The target was the anti-sigma factor antagonist from Streptomyces.

Target sequence: MIPLPHSPFTLTVEAGPGTVRLHLVGDLDYDTSDELAQHADQCLDTHPDLQDLRLDCTGLRFCDSTGISTLLMIHRKATARNVRLHLDSSPPFLERVLNTTGIRQLFSPAHTSQERDEQASPRDDTL

Starting binder sequence: MSKEERKRELLLFLKADLIRILRRDGVPTDKIIEALEASLGDPQEFMRIVDTSLRTLARKSGFKRVEEAAKVNQILFNFVMEVLA

Co-folded model of the target and the binder:
Amino acid sequence: MIPLPHSPFTLTVEAGPGTVRLHLVGDLDYDTSDELAQHADQCLDTHPDLQDLRLDCTGLRFCDSTGISTLLMIHRKATARNVRLHLDSSPPFLERVLNTTGIRQLFSPAHTSQERDEQASPRDDTL
Amino acid sequence: MSKEERKRELLLFLKADLIRILRRDGVPTDKIIEALEASLGDPQEFMRIVDTSLRTLARKSGFKRVEEAAKVNQILFNFVMEVLA
């Protein structure tokens, strides 16, 4: 019997020298955040030479406060191990949440590629 | 955005998330919404209500996912409040 997830979420792991990349697809929320947290813990525990943990958010469609809290917890654990946590390719909705809560700078310098002129200018922005 | 505006936005974000969890599990939200709105000027009291609501649901339901949500939401609050201090 295959259990049906309440919120679809897929995580794949790509390991390289000093870097592990986790590819996130789907919704990061109450039902799915534990999977990310567990994989991040495993990466930190099993790669003592790790320098960078990269969360590839290209396929991330939704993230609620439980998801944000999980990202912060992963950041704390990575920092305790001297590992840099990056949010790569974060979508506009996630950038909005990170800026609304005032925590975006914790995940610098993850770039989504449009860094011109202080980037933080207020735009059109459906929030 | 000022530090006070960011604190308010954090609390509103946490409220929306709590209400989503409670409604998913069939918990009435009217009184909790009223209490949270009355506490917007007191982040520590606001967070106590959020944490108490989640812990009460976790105890009644036995759902580990709710217990974990209480833990991680407290971590988010503490972290953001430290950053904004």
């Amino acid at each position: 019997m295959i259990p049906l997830p309440h919120s679809p979420f897929t995580l794949t792991v790509e390991a390289g020298p000093g870097t592990v990349r986790l590819h996130l697809v789907g919704d990061l929320d109450y039902d799915t955040s534990d999977e990310l947290a567990q994989h991040a813990d495993q990466c930190l525990d099993t790669h003592p030479d790790l320098q960078d943990l990269r969360l590839d958010c290209t396929g991330l469609r939704f993230c609620d406060s439980t998801g944000i809290s999980t990202l912060l917890m992963i950041h704390r654990k990575a920092t305790a191990r001297n590992v840099r946590l990056h949010l790569d390719s974060s979508p506009p909705f996630l950038e909005r949440v990170l800026n609304t809560t005032g925590i975006r700078q914790l995940f610098s310098p993850a770039h989504t590629s449009q860094e011109r002129d202080e980037q933080a200018s207020p735009r059109d922005d459906t929030l | 955005m000022s530090k006070e505006e960011r604190k308010r936005e954090l609390l509103l974000f946490l409220k929306a998330d709590l209400i989503r969890i409670l409604r998913r599990d069939g918990v009435p939200t009217d009184k909790i919404i009223e209490a949270l709105e009355a506490s917007l000027g007191d982040p520590q009291e606001f967070m106590r209500i959020v944490d108490t609501s989640l812990r009460t649901l976790a105890r009644k339901s036995g759902f580990k996912r709710v217990e974990e949500a209480a833990k991680v939401n407290q971590i988010l609050f503490n972290f953001v409040m430290e950053v904004l201090a």

All structures and binding outcomes here were predicted from modelled interfaces, not measured.

## Design 1: Glu68→Arg

Taken on its own, Glu68→Arg appeared neutral for predicted binding. In binder helix 4, the glutamate had only grazed target Asp34, whereas arginine formed a salt bridge with it and a hydrogen bond to target Thr70. The added contacts brought no evident benefit, so the starting binder remained the working design.

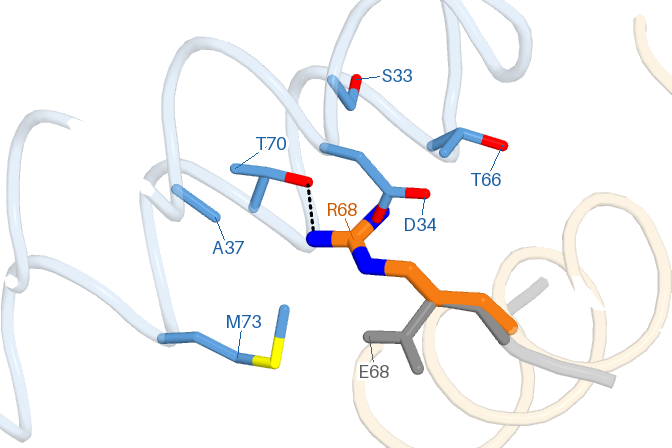
Glu68→Arg, with the old side chain in gray, the new one in orange, and target residues including Asp34 and Thr70 in blue. Dashes in these pictures mark polar contacts in a single prediction; the text counts only contacts that most of the models share.

## Design 2: Arg6→Lys + Asp17→Arg

The Arg6→Lys + Asp17→Arg variant looked like a worse binder than the working design in the prediction, and was dropped. In binder helix 1, Arg6 had hydrogen-bonded to the backbone of target Asn99, and Asp17 to target Ser65. The variant could not be placed reliably, and neither replacement could be blamed individually.

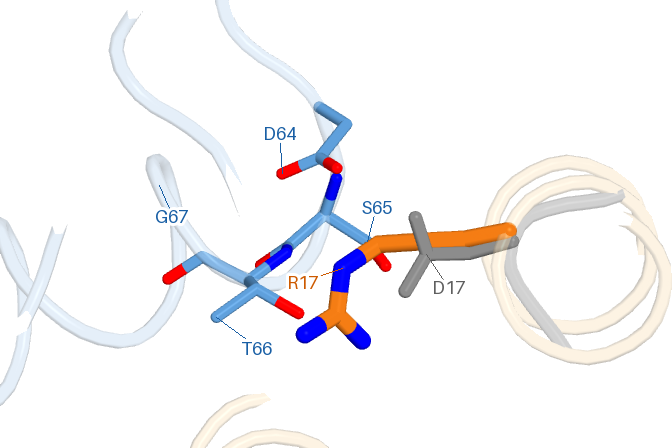
Asp17→Arg overlaid on the working design's pose, beside target Asp64 and Ser65.

## Design 3: Arg6→Pro + Arg20→Gly

According to the structural model, Arg6→Pro + Arg20→Gly decreased binding. Binder Arg6 had contacted target Asn99 and Gly102, while Arg20 only brushed target Asp64. Proline and glycine both tend to destabilize helices and may have done so in helix 1, but no dependable pose emerged. Neither was kept.

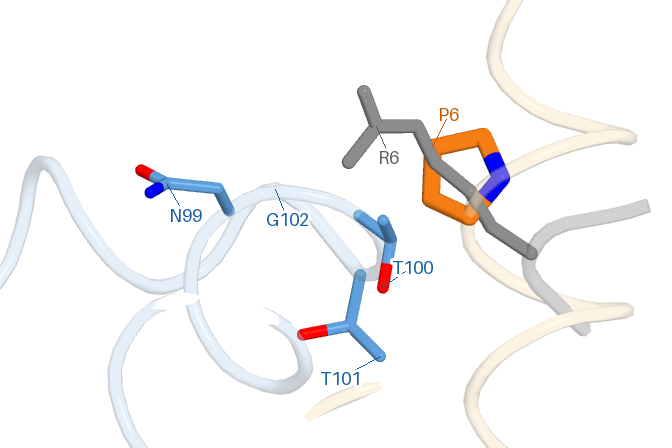
Arg6→Pro near target Asn99 and Gly102.

## Design 4: Val66→Met

Val66→Met seemed to hurt predicted binding. The valine, in binder helix 4, had rested against target Tyr30. The longer methionine may not have fitted beside that ring, though its position was too uncertain to tell. Valine stayed.

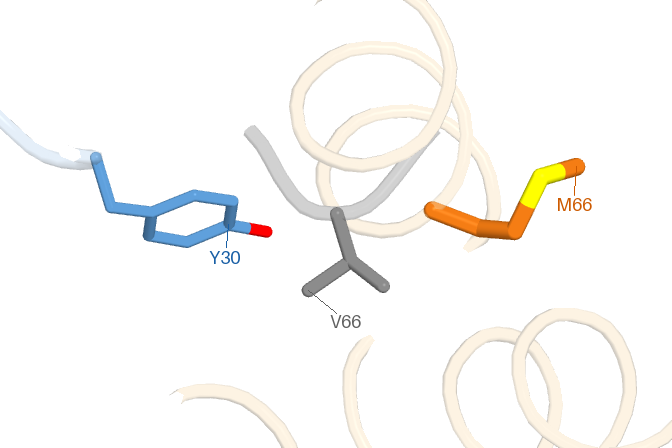
Val66→Met overlaid on the working design's pose, beside target Tyr30.

## Design 5: Val80→Gln

By itself, Val80→Gln appeared to disfavor binding in the model and was set aside. The valine, late in binder helix 4, had made a hydrophobic contact with target Ile103. A polar amide probably suited that surface less well, but there was no trustworthy pose to confirm it.

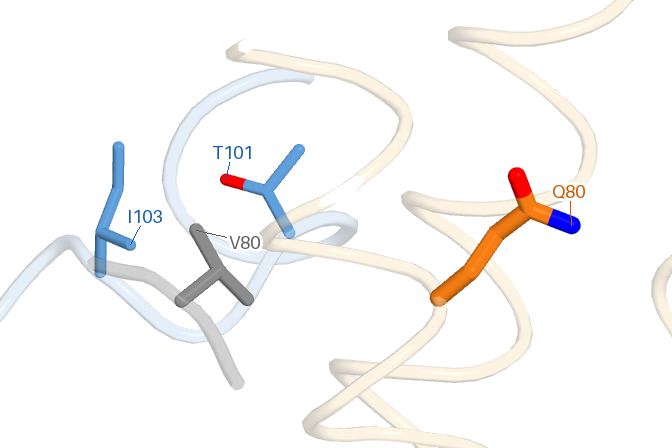
Val80→Gln overlaid on the working design's pose, near target Thr101 and Ile103.

## Design 6: Asp17→Ser

The Asp17→Ser variant was predicted to bind better than the working design, and took its place. The binder's aspartate had sat near target Asp64, another negative charge. Serine kept the hydrogen bond to target Ser65 and also bonded to its backbone, while binder Arg20 gained a salt bridge to target Asp29. A small, neutral side chain probably relieved the repulsion without crowding the site.

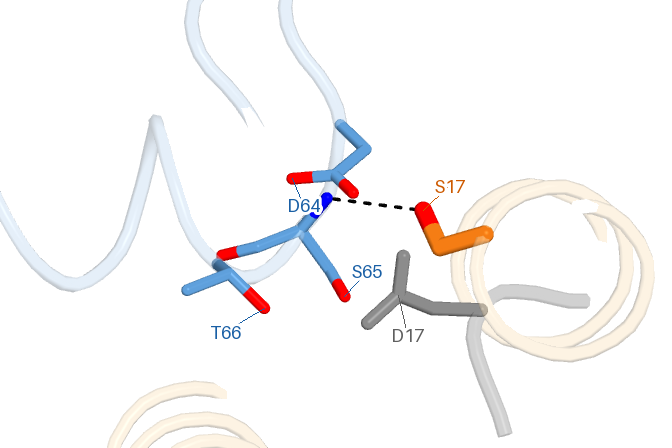
Asp17→Ser beside target Asp64, Ser65 and Thr66.

## Design 7: Arg24→Ser

In the structural model, Arg24→Ser decreased binding. The arginine, in binder helix 1, had lain against target Leu4 and Tyr30 and formed a salt bridge with Asp31. Serine still touched Tyr30 but lost Leu4 and offered Asp31 only a hydrogen bond. Reach and positive charge both seemed useful, and arginine was retained.

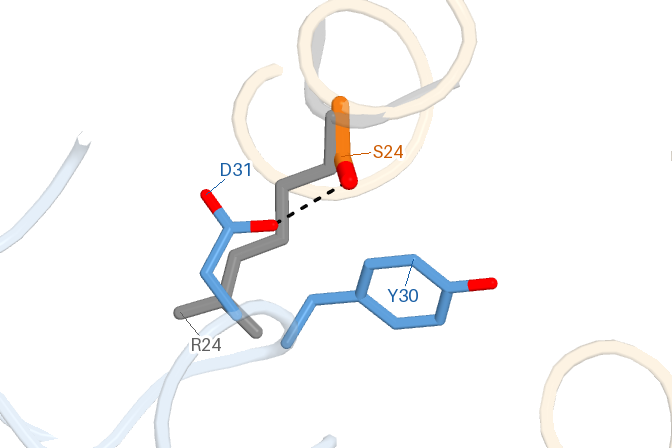
Arg24→Ser near target Tyr30 and Asp31, with the earlier binder overlaid on the new pose.

## Design 8: Val72→Leu

Val72→Leu seemed to help predicted binding greatly and joined Ser17 in the working design. In binder helix 4, leucine kept valine's contacts with target Thr66 and Ser69 but lost the one with Met73. Binder Ile75 now met Met73, and binder Asn73 hydrogen-bonded to Thr66. The larger side chain may have seated the helix better, although its own contacts did not explain the gain.

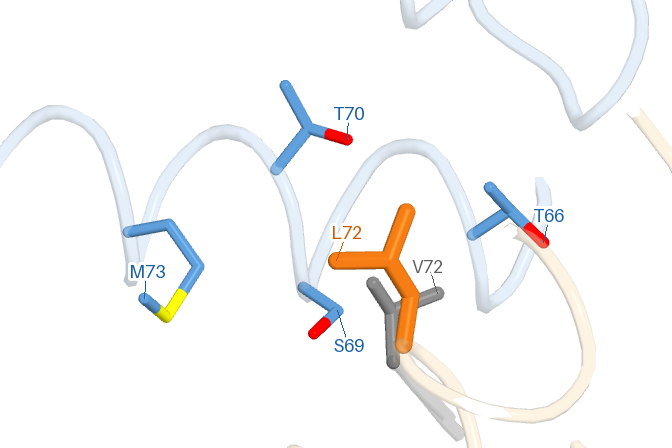
Val72→Leu among target Thr66, Ser69, Thr70 and Met73.

## Design 9: Phe13→Tyr

Taken alone, Phe13→Tyr appeared neutral for modelled binding. In binder helix 1, either ring nestled against target Asp64, Ser65, Ile68 and Val97. Tyrosine added hydrogen bonds to the target backbone from Cys63 to Ser65, perhaps only repaying the cost of burying its hydroxyl. Elsewhere, binder Asp25 reached target Leu4, and binder Asn73 lost its bond to target Thr66. Phenylalanine stayed.

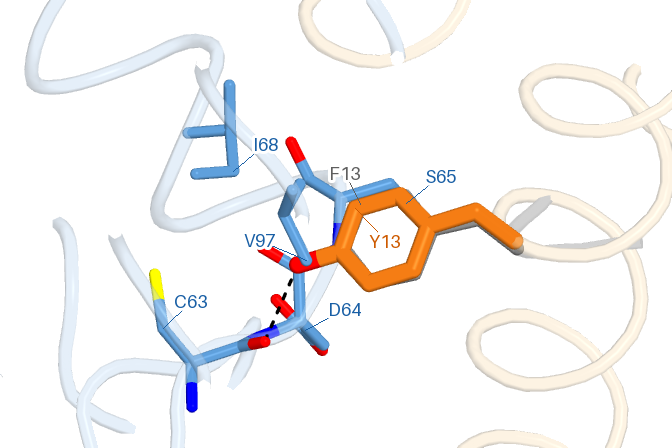
Phe13→Tyr among target Cys63, Asp64, Ser65, Ile68 and Val97.

## Design 10: Arg6→Glu + Phe13→Tyr

The Arg6→Glu + Phe13→Tyr variant looked like a far worse binder than the working design when modelled. It had no reliable pose and was dropped. Since Tyr13 alone had been neutral, the charge reversal was the likely cause: glutamate could not donate the hydrogen bond that binder Arg6 had made to the backbone of target Asn99.

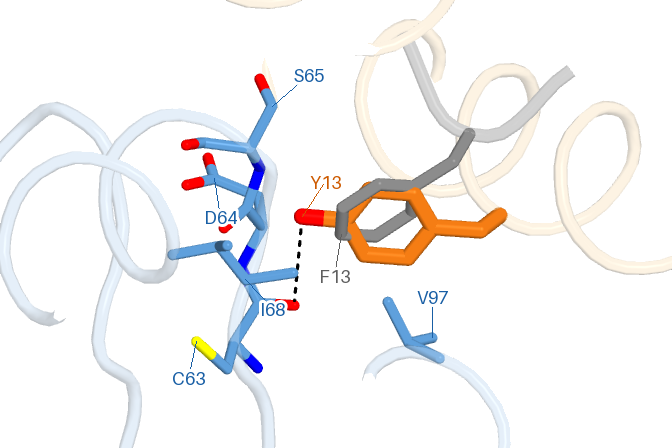
The Phe13→Tyr replacement of this pair, near target Asp64, Ser65, Ile68 and Val97.

## Design 11: Arg65→Met + Asn73→Gln

According to the model, Arg65→Met + Asn73→Gln sharply decreased binding. In binder helix 4, methionine touched target Leu4, Tyr30 and Asp31 but lacked arginine's salt bridge to Asp31. Glutamine kept the hydrogen bond to target Ser65 but not to Thr66, and binder Leu76 lost contact with target Ser69. Either replacement could have contributed, and neither was kept.

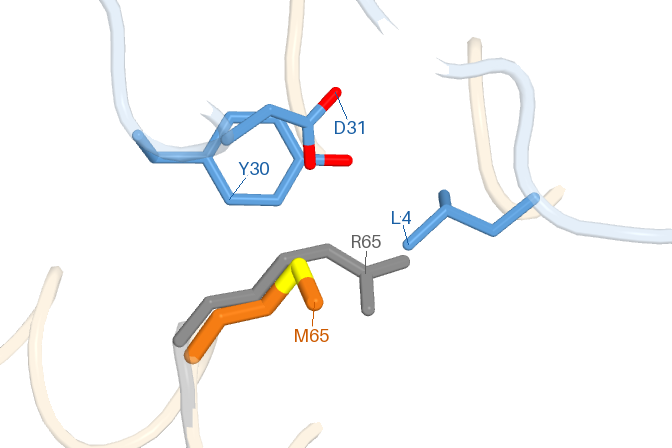
Arg65→Met beside target Leu4, Tyr30 and Asp31.

## Design 12: Ile75→Arg

Ile75→Arg seemed to hurt computed binding and was not adopted. Both side chains reached from binder helix 4 to target Met73, whose nonpolar surface probably suited isoleucine better. Binder Asn73 also lost its bond to target Thr66, though design 9 had tolerated that loss.

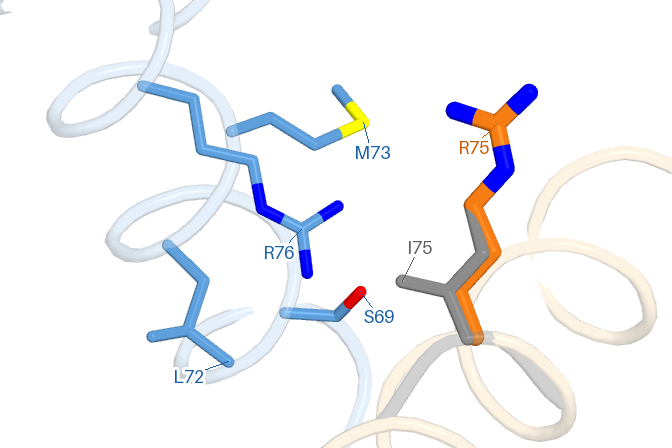
Ile75→Arg near target Leu72, Met73 and Arg76.

## Design 13: Asp25→Tyr + Lys71→Glu

Taken together, Asp25→Tyr + Lys71→Glu appeared neutral for predicted binding. In binder helix 1, tyrosine lay against target Leu4 and Tyr30, where aspartate had scarcely reached Tyr30. Binder position 71, in helix 4, had no lasting target contact in either form, and the bond from binder Asn73 to target Thr66 was lost. The working design was unchanged.

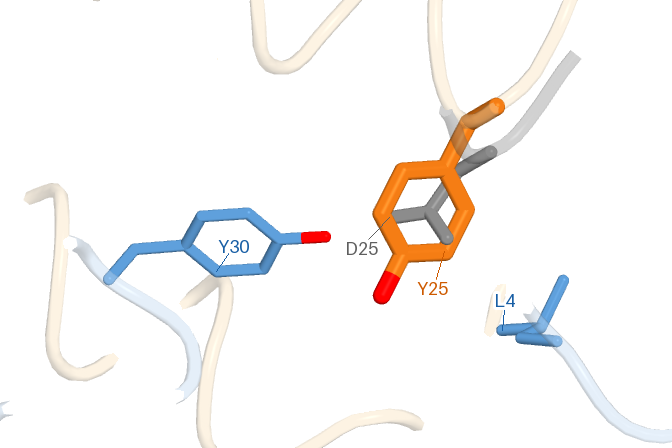
Asp25→Tyr beside target Leu4 and Tyr30.

## Design 14: Arg65→Tyr

The Arg65→Tyr variant was predicted to be a far worse binder than the working design and was dropped. Tyrosine still met target Tyr30 but gave up the salt bridge to Asp31. Binder Arg24 and Asn73 also lost their bonds to target Asp29 and Thr66, respectively. Together with design 11, this suggested that the acidic target loop favored a positive charge here.

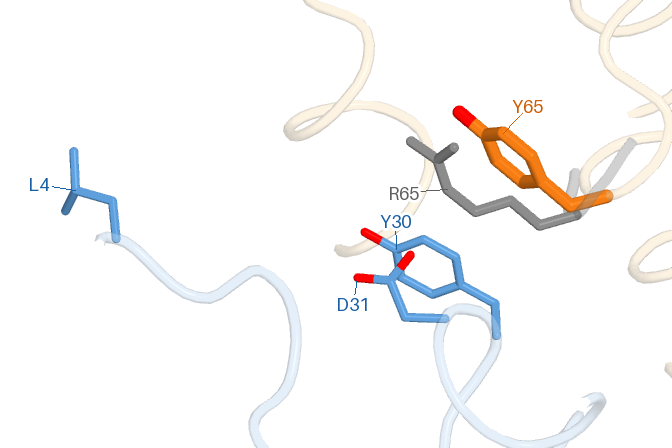
Arg65→Tyr beside target Leu4, Tyr30 and Asp31.

## Design 15: Leu10→Phe + Asp25→Tyr

According to the structural model, Leu10→Phe + Asp25→Tyr increased binding, and both entered the working design. In binder helix 1, phenylalanine pressed against target Thr101, which leucine had only skimmed. Tyr25 again covered target Leu4 and Tyr30, and binder Glu9 gained a hydrogen bond to target Thr100. The larger rings probably filled out the interface. Design 13 hinted that Phe10 mattered, but neither replacement was tested alone.

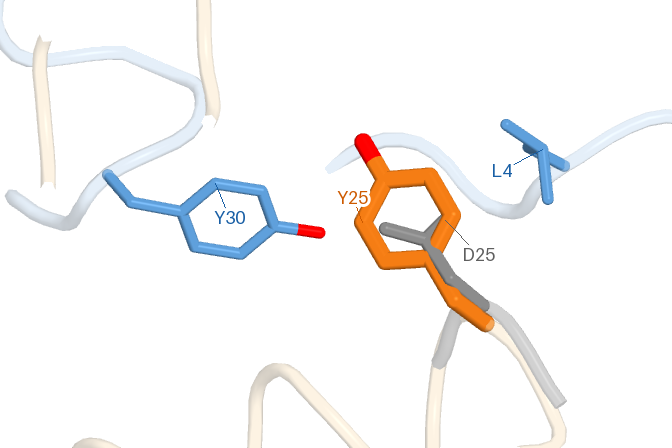
The Asp25→Tyr replacement of this pair, with target Leu4 and Tyr30.

## Design 16: Phe63→Asn

Phe63→Asn seemed not to matter for predicted binding. The phenylalanine, in a binder loop, had touched target Leu4, whereas asparagine found no consistent partner. Binder Val66 and Ala69 gained contacts with target Tyr30 and Thr66, respectively, which may have compensated. Phenylalanine was retained.

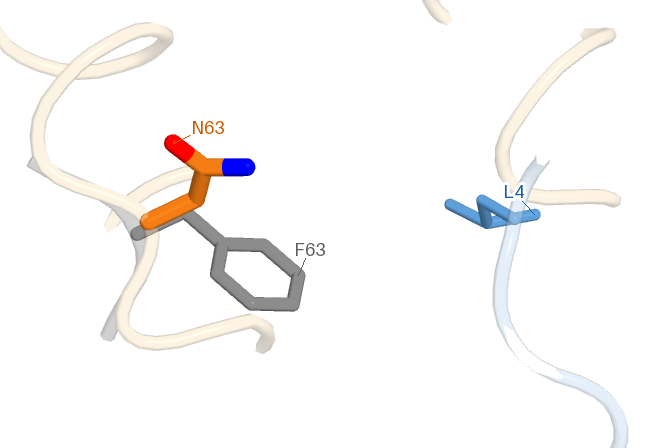
Phe63→Asn near target Leu4.

## Design 17: Leu76→His

On its own, Leu76→His appeared to strongly disfavor modelled binding and was discarded. The leucine, in binder helix 4, had sat against target Ser65, Ile68 and Ser69. A rigid, polar ring probably fitted this site poorly, although the variant's pose was too uncertain to show how.

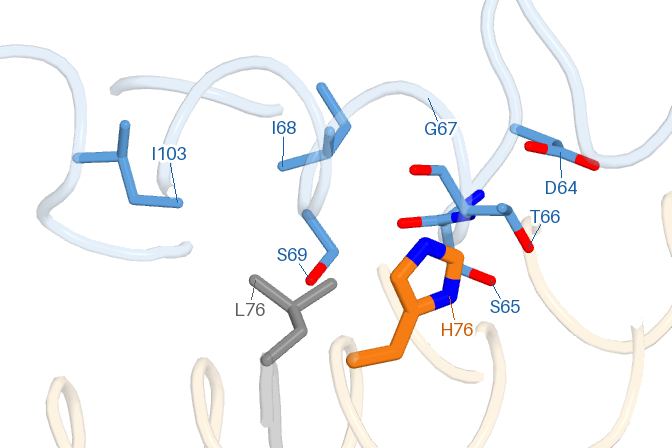
Leu76→His overlaid on the working design's pose, near target Ser65, Ile68 and Ser69.

## What the predictions favored

The best design carried Leu10→Phe + Asp17→Ser + Asp25→Tyr + Val72→Leu. Its interface was modelled with confidence, and it was predicted to bind far better than the starting binder.

Final binder sequence: MSKEERKREFLLFLKASLIRILRRYGVPTDKIIEALEASLGDPQEFMRIVDTSLRTLARKSGFKRVEEAAKLNQILFNFVMEVLA

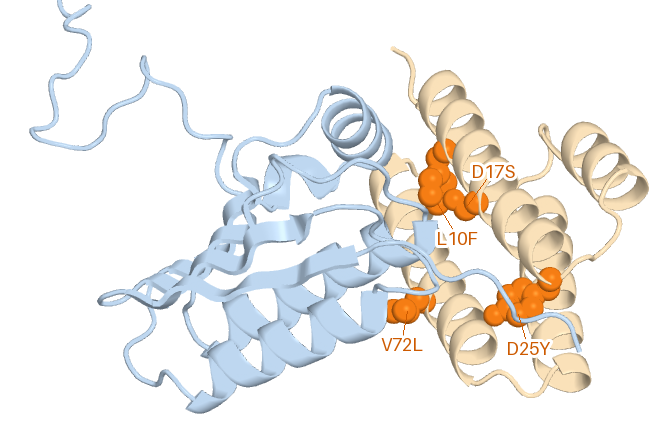
The whole final complex, with the target in pale blue, the binder in pale orange, and side chains that differ from the start as orange spheres.

The predictions favored a nonpolar binder face against the target's helices, with leucines at 72 and 76 supported by Ile75 and Val80. Binder Phe10 and Phe79 extended this face, and position 13 accepted either phenylalanine or tyrosine. Near target Asp64, a small, neutral hydrogen-bonding residue was preferred at binder position 17.

The target's acidic loop, containing Asp27, Asp29 and Asp31, was matched by binder arginines at 20, 24 and 65, with the clearest evidence for the last two. Binder Tyr25 lay against target Leu4 and Tyr30.

The models argued against removing those positive charges, putting polar or charged residues at binder positions 75, 76 or 80, or lengthening Val66 to methionine. Every variant lacking binder Arg6 also fared worse, although each carried a second replacement. Extra salt bridges or hydrogen bonds did not by themselves guarantee better predicted binding.